# Antibody Fv edits against an Hpt domain-containing protein

The target was an Hpt domain-containing protein from Eubacteriales.

Target sequence: MDQDVFLQQLAKAGVNTEQAIGRFMGNTALFLRFMQRLPEALRFAEIRKALGEQDDENFYMLVHTLKGTAANLAAEELAECAQAILVEYRTSGFKHMHKLDSLLRETELESERLSKVLRNLDGVAENG

Starting Fv, numbered sequentially along each chain: VH: EVQLVESGGVLVKPGGSLKLSCAASGFTFSKYRMSWVRQTPEKRLEWVATISGNGRRIYYTDDVKGRFTVSRDNARNNLFLQMSHLRSEDTGIYYCSRLSSNSADDFWGRGTTLTVSS VL: DIQMTQSPTSLSVSVGETVTITCRISENIYNELAWYQQKEGKSPQLLVYAASNLADGVPSRFSGSGSGTQYSLKINSLQSEDFGNYYCQHGDYYPYTFGGGTKVEIK

Backbone model:
Amino acid sequence: MDQDVFLQQLAKAGVNTEQAIGRFMGNTALFLRFMQRLPEALRFAEIRKALGEQDDENFYMLVHTLKGTAANLAAEELAECAQAILVEYRTSGFKHMHKLDSLLRETELESERLSKVLRNLDGVAENG
Amino acid sequence: EVQLVESGGVLVKPGGSLKLSCAASGFTFSKYRMSWVRQTPEKRLEWVATISGNGRRIYYTDDVKGRFTVSRDNARNNLFLQMSHLRSEDTGIYYCSRLSSNSADDFWGRGTTLTVSS
Amino acid sequence: DIQMTQSPTSLSVSVGETVTITCRISENIYNELAWYQQKEGKSPQLLVYAASNLADGVPSRFSGSGSGTQYSLKINSLQSEDFGNYYCQHGDYYPYTFGGGTKVEIK
Repeated sequence: MDQDVFLQQLAKAGVNTEQAIGRFMGNTALFLRFMQRLPEALRFAEIRKALGEQDDENFYMLVHTLKGTAANLAAEELAECAQAILVEYRTSGFKHMHKLDSLLRETELESERLSKVLRNLDGVAENG
Repeated sequence: EVQLVESGGVLVKPGGSLKLSCAASGFTFSKYRMSWVRQTPEKRLEWVATISGNGRRIYYTDDVKGRFTVSRDNARNNLFLQMSHLRSEDTGIYYCSRLSSNSADDFWGRGTTLTVSS
Repeated sequence: DIQMTQSPTSLSVSVGETVTITCRISENIYNELAWYQQKEGKSPQLLVYAASNLADGVPSRFSGSGSGTQYSLKINSLQSEDFGNYYCQHGDYYPYTFGGGTKVEIK
């Protein structure tokens, strides 16, 4: 698959590819390598565990790391989902568990949408 | 080139309403979160509101909640700030901004001046 | 709420002097800090993003440093065009806040 087609598919999936390539100083191949690894770096299982245990220290840290990882790769929709979790947590802690769970589910869905795009384009890295 | 052009700032009496606009060009507007930042007469900078690229996530500073509404029209590349129940402390220069602390993508318009006075 | 304390509030300095402005924050902001310069009659201009990266076109006499809860902007060998107001700004999570500003005047 052509790198330009790959970038177009990422842009449809909520990645600001213009911003990302600028951050990687035009090194599109390096950006795409980091992008392919993004799903592995998000640690949703650990976030879910911390939510269920109401683990104040780890929950915030893990979600903040998710936001930072997504933002660094200009996965802006995913980063905004994570940001919404952080805002709710800072406002109310674990008082609104259903809302936190709903926000986390939205984040997981956004991540899965992006992961599907990455899986469909996996052949670009192997053929390049 | 990136351009952000604010408009709509005028003199308004306390309790009044006003809508500010910002016309954007030179970039893919719908892909960037956009912010309003104001500068008081004392030269303090205050973040007012941010709206995500798709418009689904919206955040306000506490003292404008319930009075201000940020919105965007991605088809026409416009950002808006609808203000009501204006107070003298809302007086300032209002900037439309791609506000960012993590990238060189930060960009600010020239601002539009709102004065709230009797 | 994140509190940001920017110091000093003003400086009167001569051309060629080295200036350091500090920004203390009440919580760790994970280096999501920017420095802005604002000259009279103009909008703020980005100098430093992510604590230590210079924006394009910014002279190398400017540098940002720090981590966690304390950050600094340094101007080596200050030039006459460097006078104006300087602000730190965090963007870690909402609400975003700015430092109170530092006015740099040429003596």

Every structure and binding outcome described here was predicted by computation rather than measured.

## VH Y32→R

For the VH Y32→R variant, predicted binding was far worse than for the starting design. The CDR-H1 tyrosine had rested against N16 in a target loop. With arginine, the complex could not be placed reliably, suggesting that a flexible, charged chain was a poor substitute for the ring.

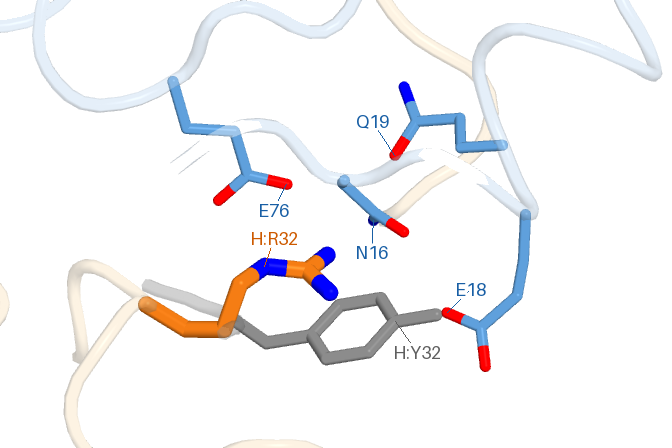
VH Y32→R near target N16, E18, Q19 and E76, with the old side chain gray, the new one orange and target residues blue. Dashes in these pictures mark polar contacts in a single prediction; only those that persist from model to model count as bonds in the text.

## VH Y32→K

Comparing VH Y32→K with the starting design, the predicted advantage lay heavily with the latter. Lysine likewise gave no dependable model of the complex. Despite the nearby target E18, positive charge apparently could not replace the tyrosine's packing on N16.

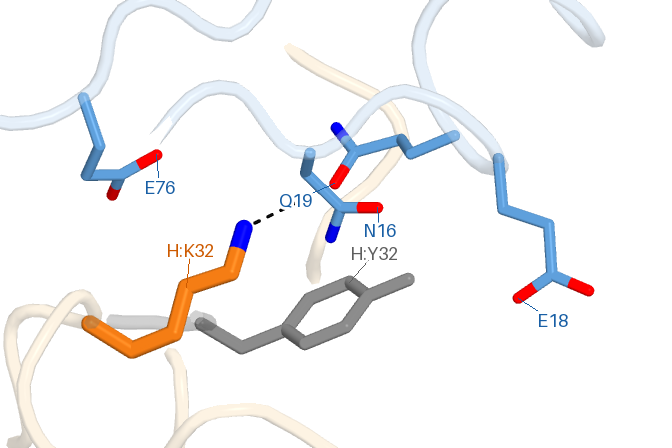
VH Y32→K near target N16, E18, Q19 and E76.

## VL Y30→R

In the VL Y30→R variant, modelled binding was much stronger, and the edit was carried forward. This CDR-L1 arginine lay against target Y60 and H64, as the tyrosine had. Elsewhere, VH S101 gained hydrogen bonds to target Q19 and R23, while VH N54 lost its bond to E77. The local contacts did not explain so large a gain.

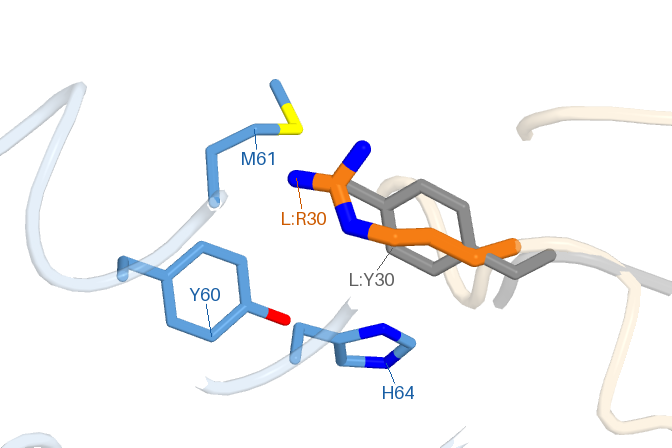
VL Y30→R near target Y60, M61 and H64.

## VH Y32→L

Here VH Y32→L sharply lowered predicted binding relative to the best design so far. By now the tyrosine both packed on target N16 and hydrogen-bonded to E18. Leucine, lacking both ring and hydroxyl, left the binding arrangement uncertain, so hydrophobic bulk alone seemed insufficient.

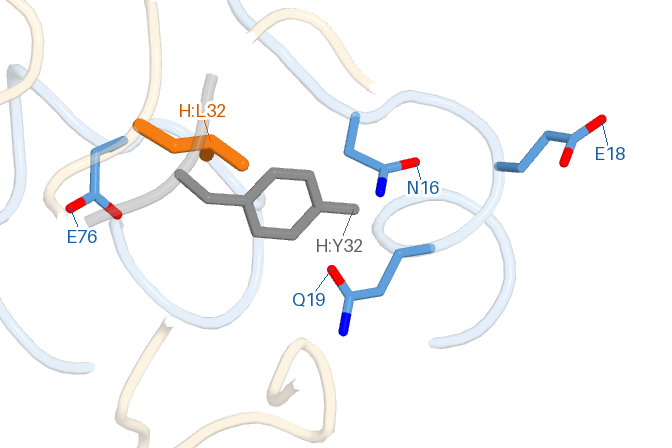
VH Y32→L near target N16, E18, Q19 and E76.

## VH T28→A

The VH T28→A edit compromised predicted affinity and was dropped. The CDR-H1 threonine had hydrogen-bonded to target E18, whereas alanine made no lasting contact. VH Y32 also lost its bond to E18, so weaker anchoring of this glutamate was a plausible cause.

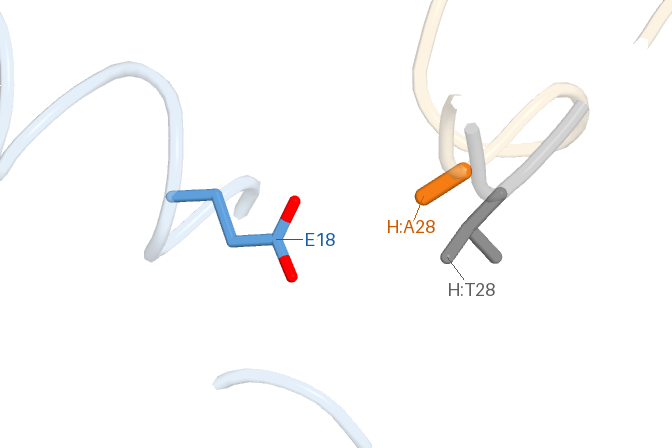
VH T28→A near target E18.

## VL Y93→F

With VL Y93→F, modelled binding appeared enhanced, and the edit was retained. The CDR-L3 tyrosine had packed on target V87 and R90 and hydrogen-bonded to R90; phenylalanine kept only the packing on R90. The hydroxyl was apparently dispensable, although these contacts left unclear why removing it helped.

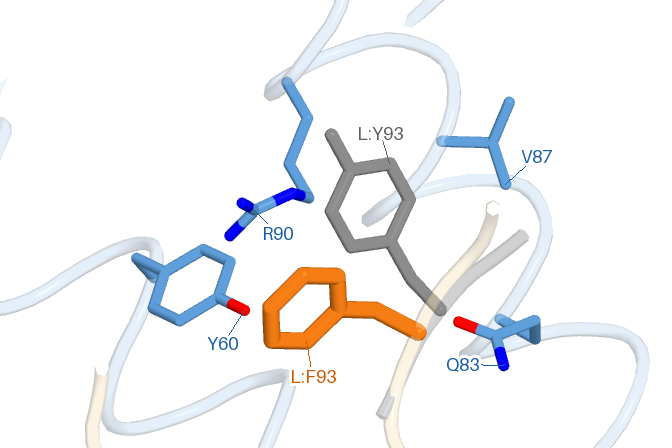
VL Y93→F near target Y60, Q83, V87 and R90.

## VH R57→L

For the VH R57→L variant, the interface was predicted to bind far worse than in the best design so far. The CDR-H2 arginine had lain against target A84 and formed a salt bridge with E106. Leucine packed on E80 instead, the Fv shifted, and VH D105 lost its hold on target Q19. The shorter chain probably could not span from A84 to E106.

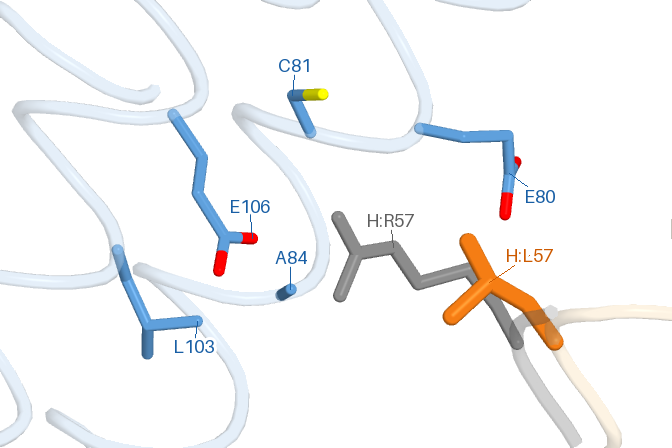
VH R57→L near target E80, C81, A84, L103 and E106.

## VH R57→W/VH Y59→F

Between VH R57→W/VH Y59→F and the best design so far, the predicted advantage went to the variant, and both CDR-H2 edits were kept. Tryptophan gave up the salt bridge but spread across target E80, C81, A84, L103 and E106. VH F59 extended the tyrosine's contact with target V87 to E80, Q83 and A84. In CDR-H1, VH K31 also gained a hydrogen bond to target T17 and a salt bridge to E18.

Broad aromatic coverage of this partly nonpolar helical surface may have outweighed the lost charge pair, but neither edit could be credited separately.

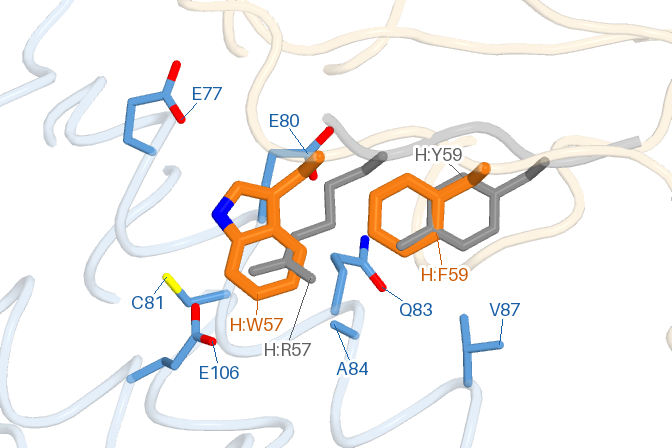
VH R57→W/VH Y59→F near target E80, C81, Q83, A84, V87 and E106.

## VH F59→I/VL D92→S

In the VH F59→I/VL D92→S variant, predicted binding was much weaker than in the best design so far, and no reliable complex emerged. Isoleucine replaced the ring covering target E80, Q83, A84 and V87. Serine replaced a CDR-L3 aspartate that had hydrogen-bonded to target H64 and formed a salt bridge with K67. Either loss, or both, could have been responsible.

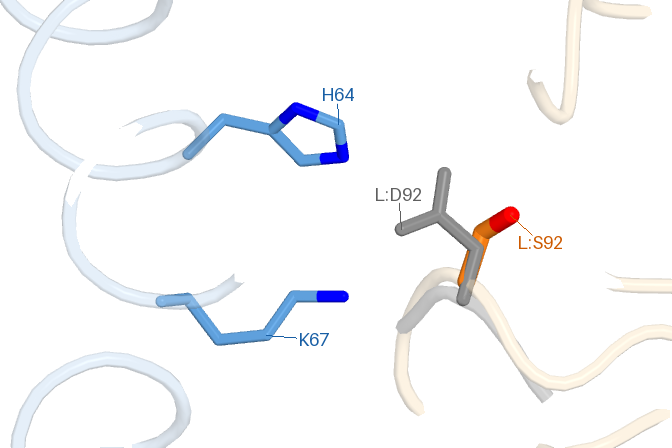
VL D92→S near target H64 and K67, with the variant laid onto the earlier design's pose.

## VL F93→G

Here VL F93→G lowered predicted binding. Phenylalanine had rested on target R90, whereas glycine only grazed K67, Q83 and R90. Removing the side chain probably cost useful packing and may also have loosened CDR-L3.

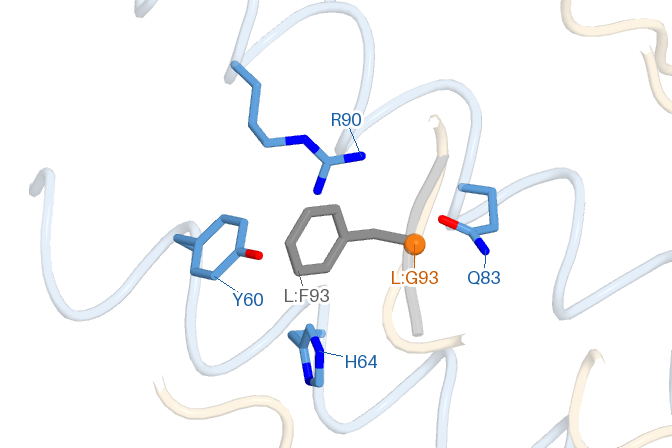
VL F93→G near target Y60, H64, Q83 and R90.

## VL Y94→P

The VL Y94→P edit severely compromised modelled affinity. This CDR-L3 tyrosine had packed on target E80 and Q83 and hydrogen-bonded to E80. Proline met Q83 and V87 but could not donate that bond, and its rigid backbone may have strained the loop. VH K31 and VH Y32 also lost contacts with target E18.

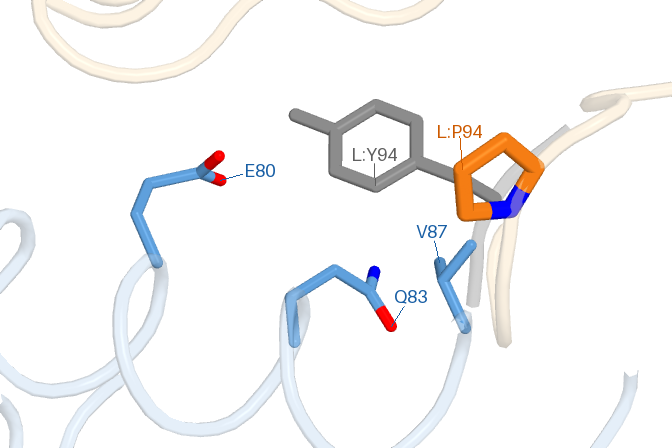
VL Y94→P near target E80, Q83 and V87.

## VH T28→Y/VL F93→W

In the presence of VH T28→Y/VL F93→W, predicted binding appeared diminished. Tryptophan kept the packing on target R90 and added H64. VH Y28, however, lost the threonine's hydrogen bond to target E18, and VH K31 lost contacts with N16, T17 and E18. The resemblance to VH T28→A pointed toward CDR-H1, although this trial could not isolate either edit.

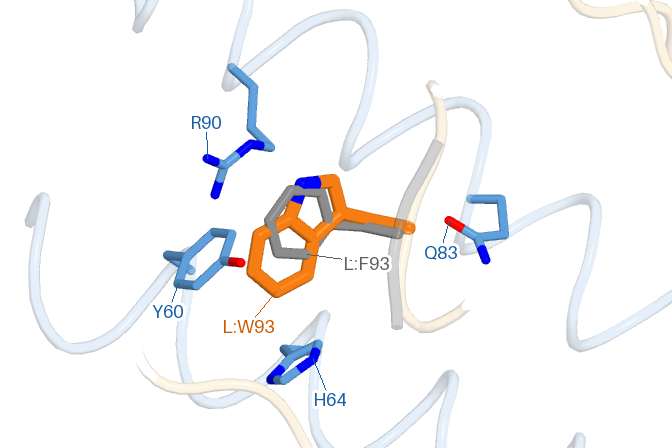
VL F93→W near target Y60, H64, Q83 and R90.

## VH N54→R

For the VH N54→R variant, predicted binding was about the same, and the best design so far stood. The CDR-H2 asparagine had hydrogen-bonded to and packed on target E77. Arginine formed salt bridges with E77 and E110 and bonded to the backbone of K12, but also approached target R113. That repulsion, along with the loss of the VH S52 bond to E77, may have offset the gains.

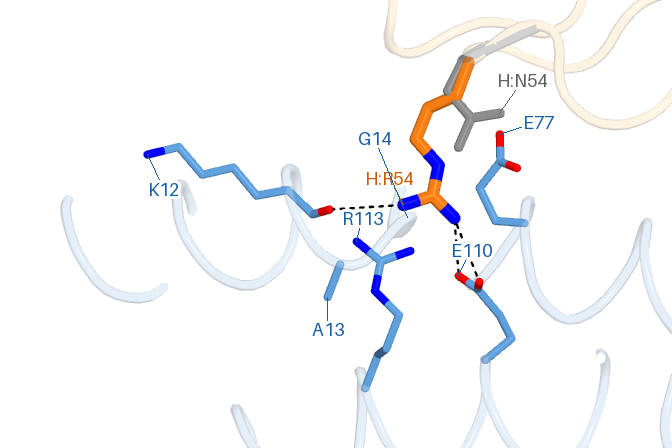
VH N54→R near target K12, E77, E110 and R113.

## VL E32→Y

Set against the best design so far, VL E32→Y gave roughly a tie in predicted binding and was not adopted. The CDR-L1 glutamate had formed a salt bridge with target K67, whereas tyrosine merely brushed K67, G68 and N72. VL R30 no longer sat close to the like-charged K67, which may have compensated.

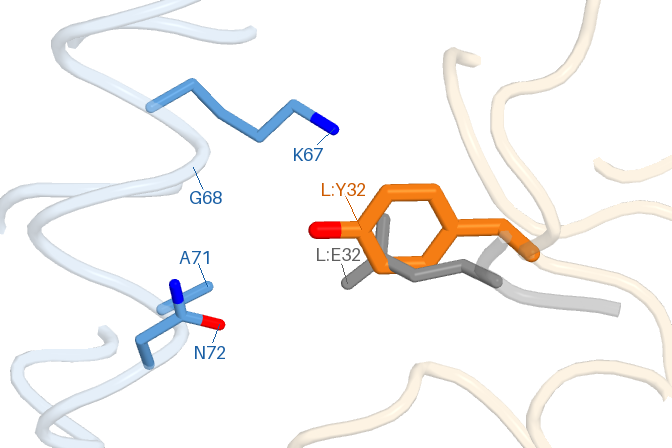
VL E32→Y near target K67, G68, A71 and N72.

## VH Y32→S

In the VH Y32→S variant, modelled binding was weaker than in the best design so far. Tyrosine had covered target N16, E18 and Q19 and hydrogen-bonded to E18. Serine scarcely reached N16 and E76, and VH K31 lost its grip on T17 and E18. A hydroxyl without the ring's reach and surface appeared inadequate.

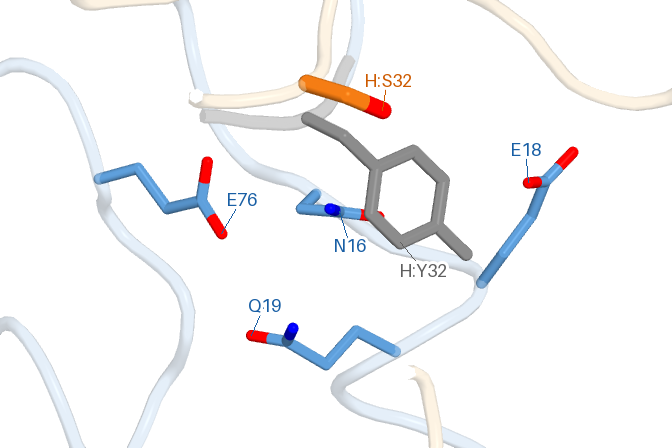
VH Y32→S near target N16, E18, Q19 and E76.

## VL F93→I

Here VL F93→I kept predicted binding about steady, and phenylalanine stayed. Isoleucine preserved the packing on target R90 and added Y60, H64 and L86, with no net benefit. Taken with the glycine result, this suggested that the position needed nonpolar bulk but not necessarily a ring.

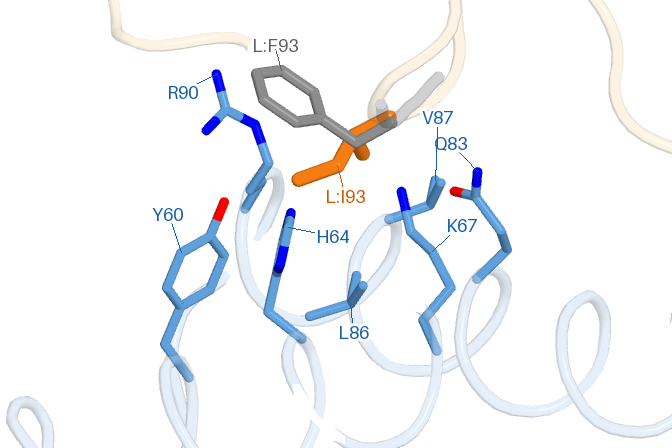
VL F93→I near target Y60, H64, L86 and R90.

## VH R56→F/VH S100→K

The VH R56→F/VH S100→K edits compromised predicted affinity and were discarded. The CDR-H2 arginine had formed salt bridges with target E106 and E110, despite lying near R113; phenylalanine made only glancing contact with E106. In CDR-H3, lysine remained as marginal to target Q19 and E76 as serine had been. The lost salt bridges were a likely cause, though neither edit was tried alone.

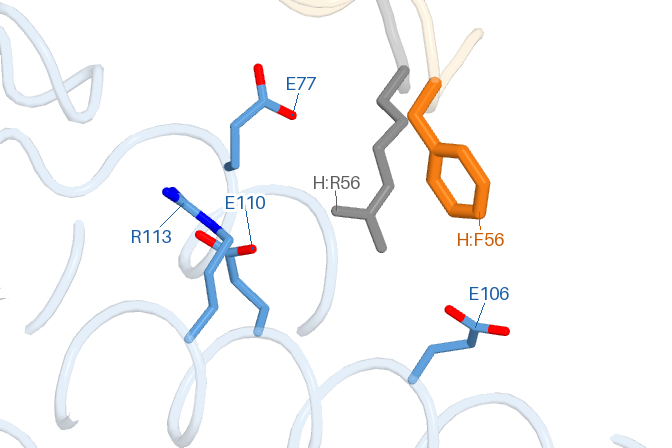
VH R56→F near target E77, E106, E110 and R113.

## The resulting design and the target's preferences

The best design overall carried VH R57→W/VH Y59→F/VL Y30→R/VL Y93→F. It was predicted to bind far better than the starting Fv, with a confidently modelled interface.

Final sequence: VH: EVQLVESGGVLVKPGGSLKLSCAASGFTFSKYRMSWVRQTPEKRLEWVATISGNGRWIFYTDDVKGRFTVSRDNARNNLFLQMSHLRSEDTGIYYCSRLSSNSADDFWGRGTTLTVSS VL: DIQMTQSPTSLSVSVGETVTITCRISENIRNELAWYQQKEGKSPQLLVYAASNLADGVPSRFSGSGSGTQYSLKINSLQSEDFGNYYCQHGDFYPYTFGGGTKVEIK

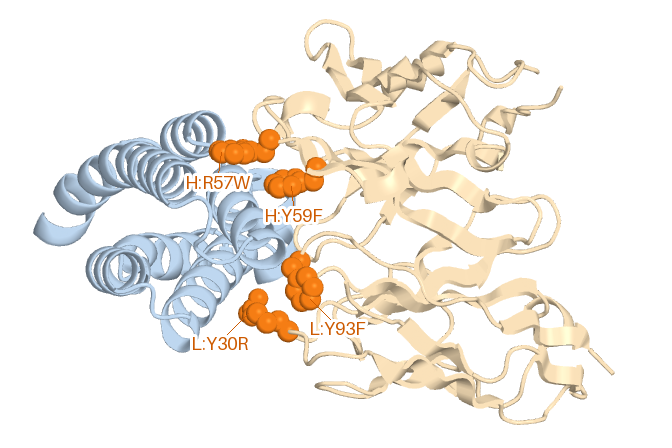
The whole final complex, with the target pale blue, the Fv pale orange and side chains differing from the start as orange spheres.

Around target N16 to Q19, the predictions favored hydrogen bonding from VH T28 and the ring and hydroxyl of VH Y32, with VH K31 pairing with E18. Over target E80 to V87 and L103, they favored aromatic coverage by VH W57 and F59, assessed as a pair, together with VL Y94 bonding to E80. Target R90 suited a nonpolar side chain at VL 93, either phenylalanine or isoleucine, and arginine was preferred to tyrosine at VL 30, beside target H64. Trials with paired edits more tentatively supported keeping VH R56 opposite target E106 and E110, and VL D92 opposite H64 and K67.

The predictions disfavored every replacement tried at VH Y32, loss of the VH T28 hydrogen bond, leucine at VH 57, glycine at VL 93 and proline at VL 94. Charge pairs alone were a poor guide, since adding salt bridges at VH 54 or removing the one at VL 32 left predicted binding essentially unchanged.